The target was a YqcC-like domain-containing protein from Alteromonas.

Target sequence: MNQANSSRHLAFINALEQLEAVMQQDGVWPDEVPNDQALKNAIGSKVPFAADCFSFEAWLAFVFIPKMRILLSQSHPIPAMQITPAAEVYLSPANQSTLSALKNIDDIASGDIG

Starting minibinder sequence: MKTLVDLAEEFLKKNYKGTGAKQLIEWLKEAKEEGLAEKPTKEDIYDVADFVQAFEPSDMKVELKKFLEKQ

A model of the two together, with the target as the first chain:
Amino acid sequence: MNQANSSRHLAFINALEQLEAVMQQDGVWPDEVPNDQALKNAIGSKVPFAADCFSFEAWLAFVFIPKMRILLSQSHPIPAMQITPAAEVYLSPANQSTLSALKNIDDIASGDIG
Amino acid sequence: MKTLVDLAEEFLKKNYKGTGAKQLIEWLKEAKEEGLAEKPTKEDIYDVADFVQAFEPSDMKVELKKFLEKQ
């Protein structure tokens, strides 16, 4: 991994922490933690963002963030992603801090911001 | 002798053209070129496949898993 990718990993770690914080501030962080079977069903879902069994907010909190933290902890590359279009559909426009944090994550994953 | 990463990349390129497959292929290329201290395991590849499948419905993860488990 070159120097730019190491900086991108650090930026992504910080962006995930910010996403969690602003989700809590916006009141969109889920109140209930899924049980093991519910989480297994969401991870195994063939529907985008596990929409057949999780809210978008639950997918962010219990699938996206934990999986990305695992990938980063193993120094694996960040997969390219575009979460913002879905977030604009599923989240209220009032959740601007959460939407901005997701846009930052997309920018980092596309290689625009190190 | 081809690595696990090489086999996964070749399988995906031959069988899938969607956005999720392209994302996984780019991830595999980057993992191969980075010379990581830890090589991706089958479970790492399946975790990334799970993640990118969130961006499109497909049978890609199931078929990739069947293919790699035969190797």
């Amino acid at each position: 991994m070159n120097q730019a990718n190491s900086s991108r990993h650090l930026a992504f770690i910080n962006a995930l922490e910010q996403l969690e914080a602003v989700m809590q501030q916006d009141g969109v962080w889920p109140d209930e933690v899924p049980n093991d079977q519910a989480l297994k069903n969401a991870i195994g879902s063939k529907v985008p963002f596990a929409a057949d069994c999780f809210s978008f907010e639950a997918w962010l909190a219990f699938v996206f963030i934990p999986k990305m933290r695992i990938l980063l902890s193993q120094s694996h590359p960040i997969p390219a992603m575009q979460i913002t279009p879905a977030a604009e559909v599923y989240l209220s426009p009032a959740n601007q801090s959460t939407l901005s944090a997701l846009k930052n994550i997309d920018d980092i994953a596309s290689g625009d911001i190190g | 002798m081809k690595t696990l990463v090489d086999l996964a990349e070749e399988f995906l390129k031959k069988n899938y053209k969607g956005t999720g497959a392209k994302q996984l292929i780019e991830w595999l290329k980057e993992a191969k070129e980075e010379g990581l201290a830890e090589k991706p395991t089958k479970e790492d590849i399946y975790d990334v496949a799970d993640f990118v499948q969130a961006f499109e419905p497909s049978d890609m993860k199931v078929e990739l898993k069947k293919f790699l488990e035969k190797q």

All structures and outcomes were computed rather than measured, with binding changes reflecting how a structure prediction model rated each variant's interface.

## Variant 1: positions 48 and 50

The pair p.Val48Ile/p.Asp50Arg ranked worse than the starting design, which remained the incumbent, or best design so far. In the binder's helix 3, Val48 had rested against target Leu71 and Pro79, and Asp50 had formed a salt bridge with target Lys67. The variant could not be placed reliably. Arginine may have repelled the lysine, or isoleucine may have crowded its neighbours.

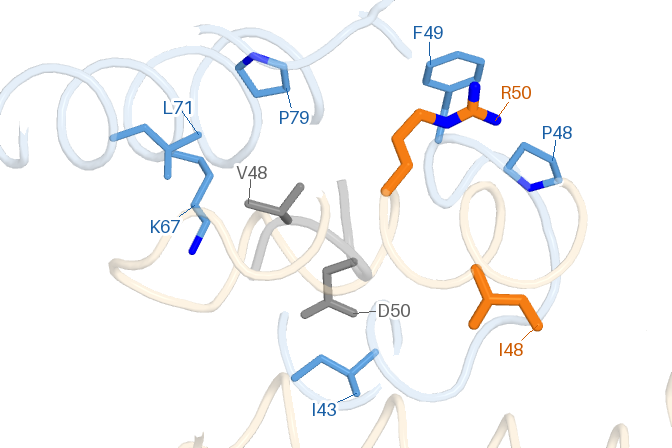
The replacements p.Val48Ile/p.Asp50Arg, with old side chains in gray, new ones in orange, and target residues including Lys67, Leu71 and Pro79 in blue. Only one of the repeated predictions is pictured each time, with dashes for its possible hydrogen bonds; the description keeps to bonds found in a majority of the models.

## Variant 2: positions 34 and 36

Predicted affinity was essentially unchanged by p.Glu34Ser/p.Leu36Tyr, and the incumbent stayed. In a binder loop, Glu34 had touched target Met1 and hydrogen-bonded to target Asn5, whereas serine found no lasting partner. Binder Tyr36 kept leucine's contact with target Ser75 and added Pro77. Either these contacts mattered little, or the gains offset the losses.

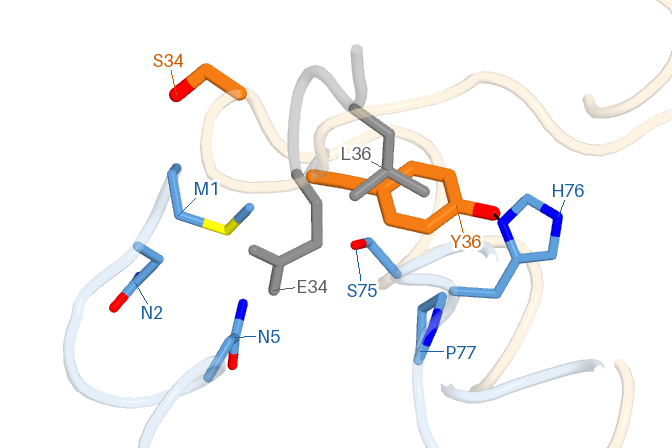
The replacements p.Glu34Ser/p.Leu36Tyr beside target Met1, Asn5, Ser75 and Pro77.

## Variant 3: positions 34 and 48

With p.Glu34Leu/p.Val48Phe, the design scored below the incumbent and was dropped. No dependable binding arrangement emerged. Since the binder had just tolerated losing Glu34, suspicion fell on position 48, where a phenyl ring may not have fitted the space that valine occupied against target Leu71 and Pro79.

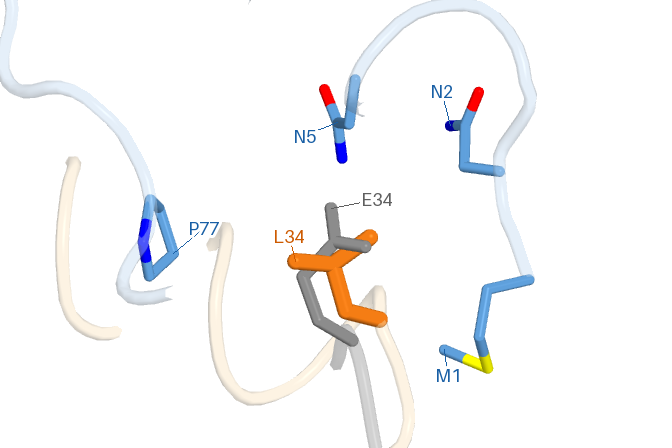
The p.Glu34Leu site with target Met1, Asn2, Asn5 and Pro77.

## Variant 4: positions 34 and 62

The combination p.Glu34Asp/p.Val62Trp was predicted to be harmless, but brought no advantage and was not kept. The binder's shorter Asp34 only grazed the target's N-terminus. In binder helix 4, Val62 had scarcely reached target Lys46, while tryptophan lay against both Gly44 and Lys46. Binder Lys61 also gained a hydrogen bond to the backbone of target Ile43, so added contacts did not guarantee a better rank.

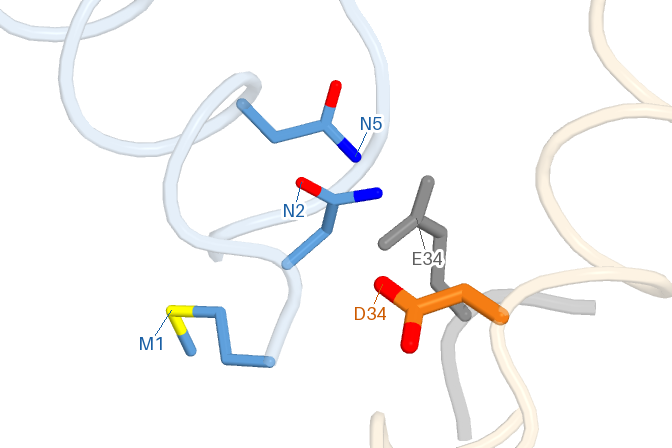
The p.Glu34Asp site near target Met1, Asn2 and Asn5.

## Variant 5: positions 27 and 61

Predicted affinity was lower for p.Trp27Leu/p.Lys61Val, which was set aside. Trp27, in binder helix 2, had covered target Leu71, His76, Pro77 and Pro79 and hydrogen-bonded to the Pro77 backbone. Leucine has neither the broad ring nor its NH donor. Binder Lys61 had only brushed target Ile43, making the tryptophan the likelier loss, although the variant's placement was too uncertain to confirm this.

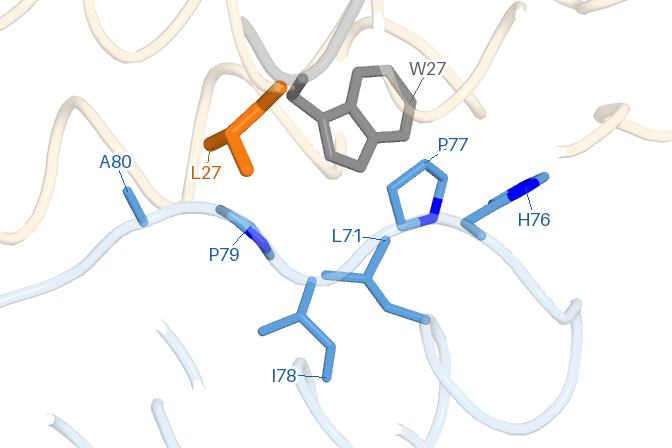
The p.Trp27Leu replacement, overlaid on the earlier design's pose, with target Leu71, His76, Pro77 and Pro79.

## Variant 6: positions 23 and 51

The variant p.Gln23Phe/p.Phe51Trp ranked about level with the incumbent and did not displace it. In binder helix 2, Phe23 extended glutamine's contact with target Ala80 to Met81. In helix 3, binder Phe51 had sat among target Trp59, Phe64, Met68, Pro79 and Met81, and tryptophan reached Lys67 and Leu71 as well. This largely hydrophobic patch apparently had room for a larger ring, with no evident benefit.

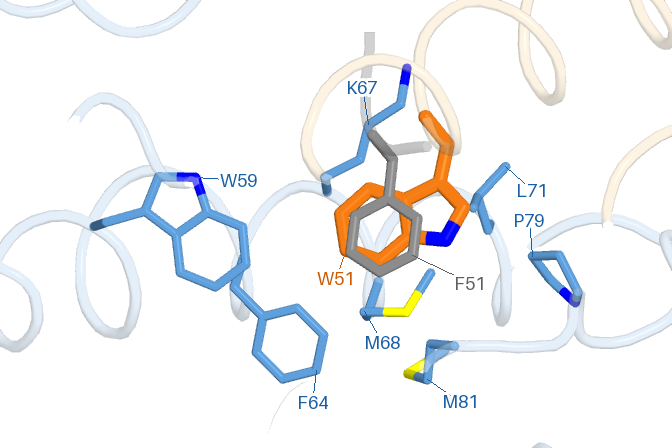
The p.Phe51Trp site among target Trp59, Phe64, Met68, Pro79 and Met81.

## Variant 7: positions 23 and 31

Together, p.Gln23Val/p.Ala31His were predicted to be harmful and were discarded. From binder helix 2, Gln23 had met target Ala80 and Ala31 had met target Pro77. The new complex was too uncertain to interpret. Valine's β-branched side chain may have suited the helix poorly, or histidine may have been awkward beside the proline.

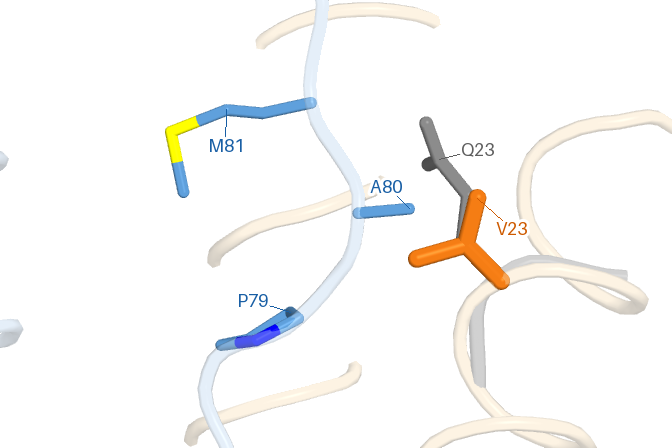
The p.Gln23Val replacement, superimposed on the earlier design's pose, with target Pro79, Ala80 and Met81.

## Variant 8: positions 48 and 57

The incumbent also held against p.Val48Trp/p.Pro57Tyr, which ranked worse and gave no trustworthy pose. Tryptophan plausibly overfilled the space beside target Leu71 and Pro79. However, replacing Pro57 also removed a rigid binder loop residue that had leaned on target Pro48, so either change could have been responsible.

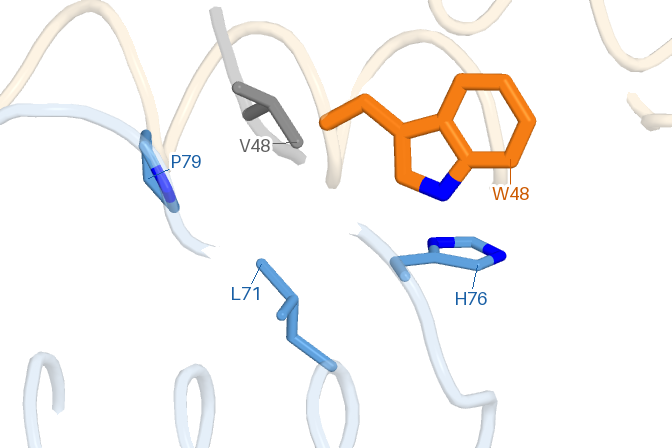
The p.Val48Trp site with target Leu71, His76 and Pro79.

## Variant 9: positions 27 and 51

The design carrying p.Trp27Ile/p.Phe51Val scored below the incumbent and was not retained. Two binder aromatics became smaller aliphatic residues at once, one facing the target loop around Pro77 and the other the patch around target Phe64. No reliable complex was modelled. Reduced hydrophobic coverage and removal of the tryptophan's hydrogen bond donor were plausible causes, but the two replacements could not be judged separately.

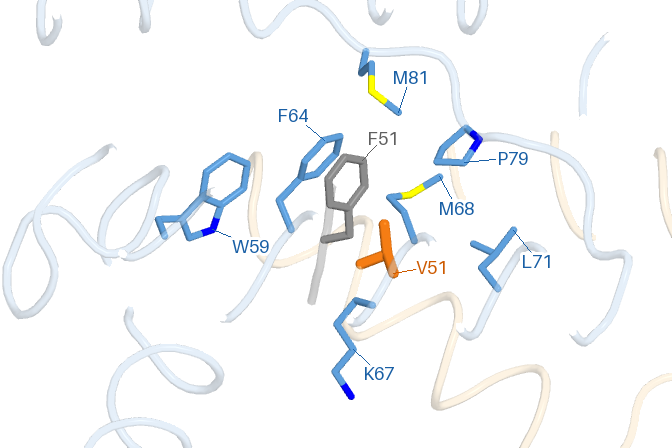
The p.Phe51Val site facing target Trp59, Phe64, Met68 and Met81.

## Variant 10: positions 36 and 62

Little changed in predicted affinity with p.Leu36Phe/p.Val62Ala, and the starting design remained the incumbent. Binder Phe36 exchanged leucine's contact with target Ser75 for Asn5, His76 and Pro77, while binder Ala62 settled against target Lys46. Both positions seemed permissive, since 36 had now accepted two aromatics and 62 both a large and a small residue.

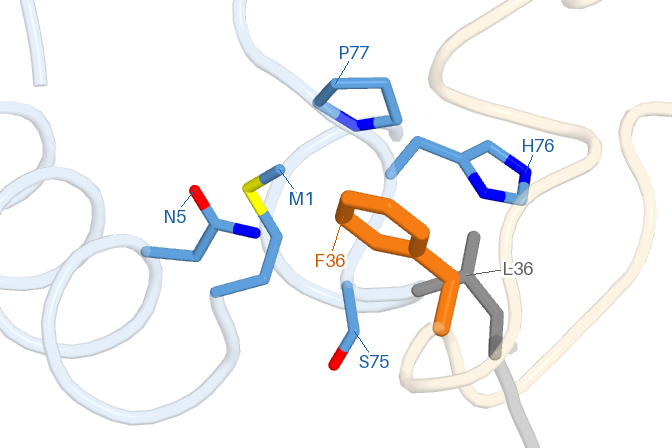
The p.Leu36Phe site beside target Asn5, Ser75, His76 and Pro77.

## Variant 11: positions 23 and 54

The pair p.Gln23Tyr/p.Ala54Gly lowered predicted affinity and was dropped. In binder helix 3, Ala54 had touched target Phe49 and Trp59 and shared a backbone hydrogen bond with Phe49. The variant had no well-defined placement. Glycine removes the methyl group and tends to loosen helices, although this comparison alone could not exclude an effect of the tyrosine.

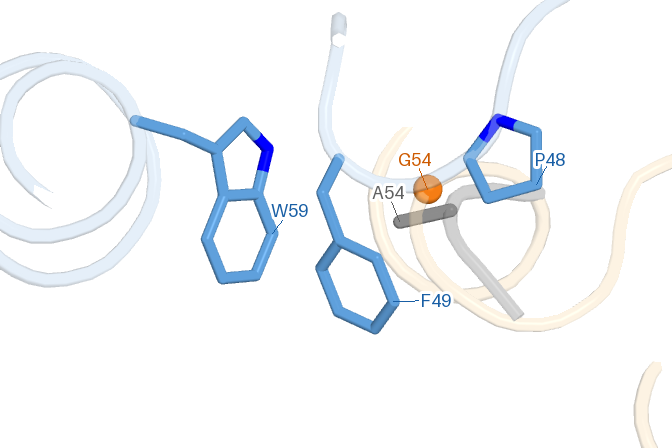
The p.Ala54Gly site with target Pro48, Phe49 and Trp59.

## Variant 12: positions 23 and 54

The pair p.Gln23Tyr/p.Ala54Met scored far above the starting design and became the incumbent. Binder Tyr23 reached target Met81 as well as Ala80. Binder Met54 kept the backbone hydrogen bond to target Phe49 and laid its side chain against Trp59 and Lys67. Elsewhere, binder Glu38 gained a hydrogen bond to target Ser75 and binder Phe55 met target Trp59, while binder Asp47 lost its salt bridge to target Lys67.

Variants 11 and 12 differed only at position 54, so methionine was clearly favored over glycine, probably because it supports a helix and offers a long, flexible nonpolar chain. The tyrosine's share of the gain over the start remained unknown.

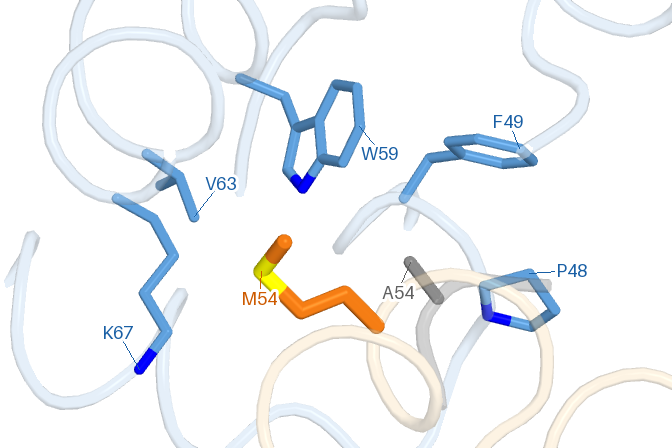
The p.Ala54Met site with target Phe49, Trp59, Val63 and Lys67.

## Variant 13: positions 34 and 50

On the new incumbent, p.Glu34Asn/p.Asp50Ala was predicted to be neutral and was not carried forward. Binder Asn34 hydrogen-bonded to the backbones of target Asn2 and Ser75, where glutamate had only skimmed Asn2. Binder Ala50 had no persistent partner, but Asp50 had by then been in only marginal contact with target Lys67, so there was perhaps little to lose.

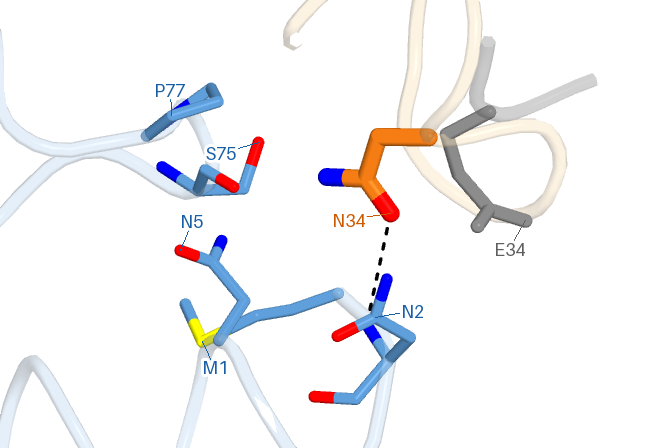
The p.Glu34Asn site near target Asn2, Asn5 and Ser75.

## Variant 14: positions 36 and 50

Predicted affinity was far lower with p.Leu36Lys/p.Asp50Asn, and the incumbent stood. Binder Lys36 lost leucine's faint contact with target Asn2. Binder Asn50 hydrogen-bonded to the backbones of target Ile43 and Ser45, where aspartate had been near Lys67. The binder shifted, so that its Tyr23 moved from target Ala80 to Pro77 and Ile78, and its Trp27 lost both packing and hydrogen bonding with target Pro77. The new bonds apparently did not repay that disruption.

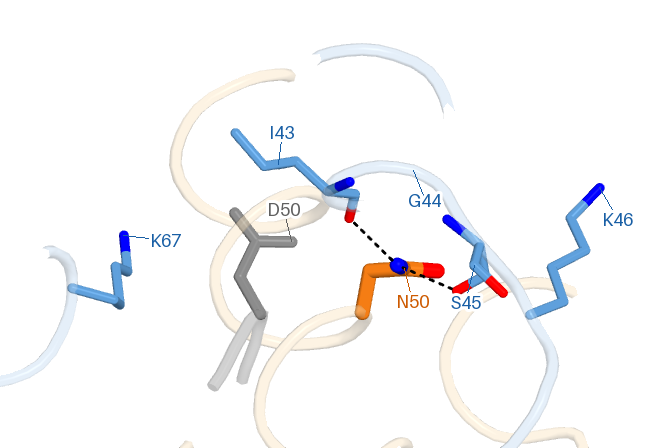
The p.Asp50Asn site with target Ile43, Gly44, Ser45 and Lys67.

## Variant 15: positions 23 and 44

The variant p.Tyr23Phe/p.Asp44Asn ranked far worse and was discarded, with no credible binding geometry. Binder Tyr23 had lain against target Ala80 and Met81, and Asp44, in binder helix 3, had hydrogen-bonded to target His76. A neutral amide may have partnered the histidine less well than a carboxylate. Phe23 had been tolerated in variant 6, which pointed toward position 44, although the tyrosine hydroxyl could have mattered in this background.

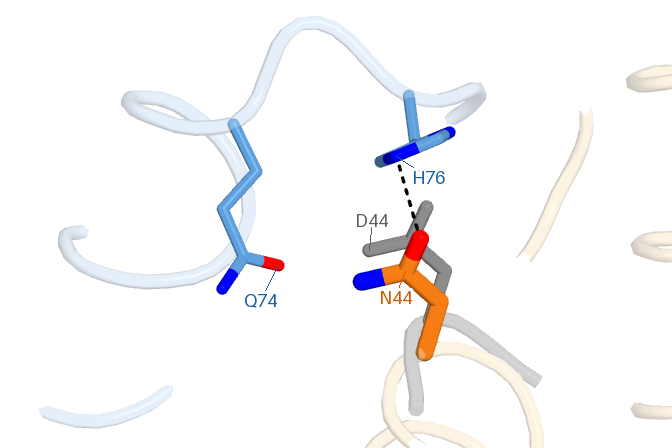
The p.Asp44Asn site beside target Gln74 and His76.

## Variant 16: positions 31 and 51

The combination p.Ala31Leu/p.Phe51Trp was predicted to be harmful and was not kept. Binder Leu31 pressed on target His76 and Pro77, where alanine had hardly reached Pro77, and binder Trp51 met the same target residues as phenylalanine. Despite some gains elsewhere, binder Glu38 lost its hydrogen bond to target Ser75 and binder Phe55 left target Ile83. The added bulk may have disturbed the surrounding fit.

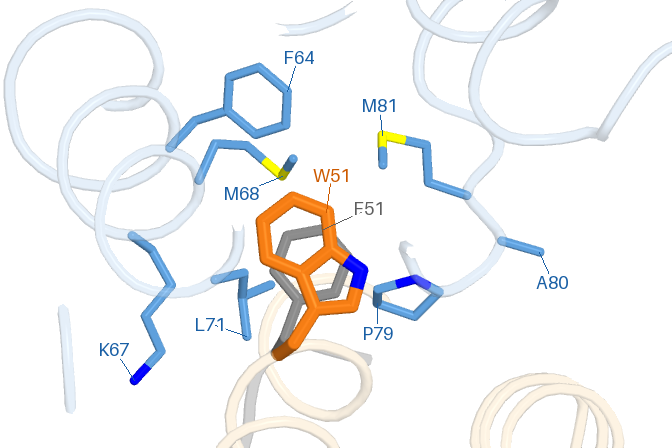
The p.Phe51Trp site among target Phe64, Lys67, Met68, Leu71, Pro79 and Met81.

## Variant 17: positions 30 and 48

With p.Glu30Asp/p.Val48Tyr, the design scored below the incumbent and was set aside. Binder Asp30 preserved the contact with target Pro77. Binder Tyr48 kept target Pro79, added Leu71 and hydrogen-bonded to the Pro77 backbone, while the bond from binder Glu38 to target Ser75 disappeared. These contacts did not clearly explain the decline, but it matched every earlier variant that enlarged position 48.

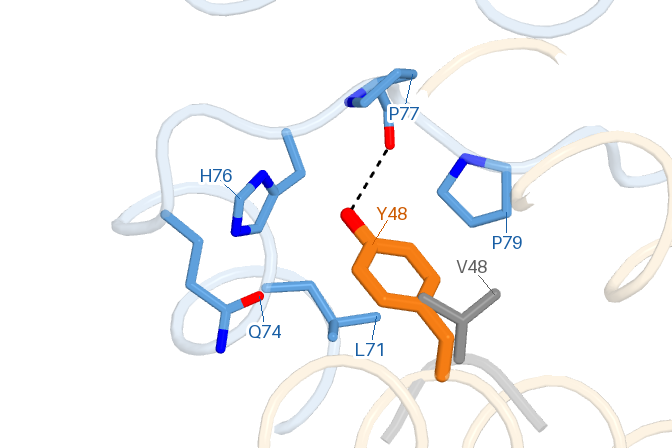
The p.Val48Tyr site with target Leu71, Pro77 and Pro79.

## Variant 18: positions 47 and 51

Predicted affinity was far higher for p.Asp47Val/p.Phe51Ile, which became the incumbent. In binder helix 3, Asp47 had only grazed target Leu71 and Gln74, whereas valine nestled against Lys67 and Leu71. Binder Ile51 retained target Phe64, Met68 and Pro79 but gave up Lys67, Leu71 and Met81.

The binder shifted, bringing its Ala31, Val48 and Asp50 against target Pro77, Leu71 and Lys67, respectively. Among the losses was the backbone hydrogen bond between binder Met54 and target Phe49. Valine probably suited the leucine and the lysine's hydrocarbon stem better than an unpaired charge did, and isoleucine may have let the helix sit more snugly. Neither replacement was tested alone.

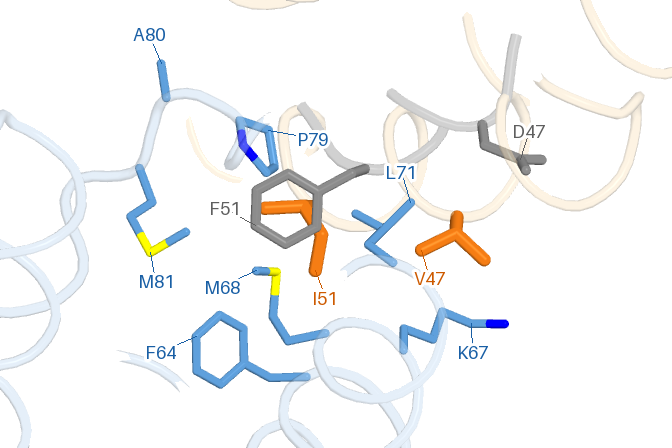
The replacements p.Asp47Val/p.Phe51Ile with target Phe64, Lys67, Met68, Leu71 and Pro79.

## What the predictions favored

Variant 18 was the best design overall. It carried p.Gln23Tyr/p.Asp47Val/p.Phe51Ile/p.Ala54Met and ranked far better than the start, with a confidently predicted interface.

Final sequence: MKTLVDLAEEFLKKNYKGTGAKYLIEWLKEAKEEGLAEKPTKEDIYVVADIVQMFEPSDMKVELKKFLEKQ

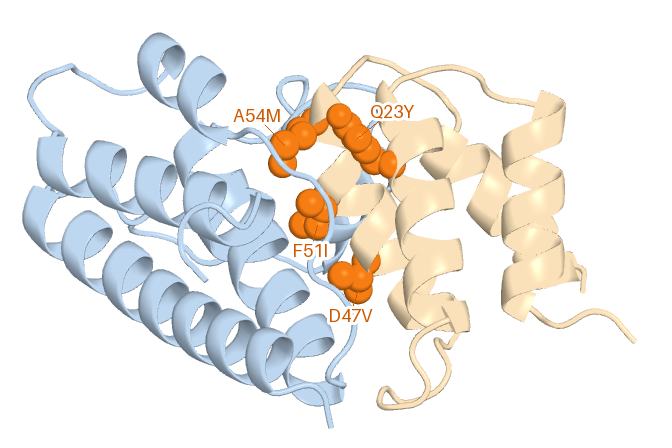
The whole final complex, with the target in pale blue, the binder in pale orange and side chains that differ from the start as orange spheres.

The predictions favored a nonpolar face on binder helix 3, built mostly from moderately sized side chains. Val47, Val48 and Ile51 together covered target Phe64, Lys67, Met68, Leu71 and Pro79. The binder's flexible Met54 reached target Phe49, Trp59 and Met81 through Ile83, and its aromatic Phe55 lay along target Ala80 through Gln82.

Along the target loop from His76 to Ala80, the favored binder offered aromatic rings at 23 and 27, a small Ala31, and hydrogen bonds from Trp27 to the target Pro77 backbone and from Asp44 to target His76. Binder Asp50 paired with target Lys67 in the final model, although alanine had been tolerated there earlier. Binder positions 34 and 62 accepted varied side chains without evident gain.

The predictions argued against enlarging binder Val48 or Ala31, shrinking Trp27, neutralizing Asp44, or placing glycine at 54, lysine at 36, or arginine or asparagine at 50. Because replacements came in pairs, most of these cautions remained inferences, and the preference for methionine over glycine at 54 had the most direct support.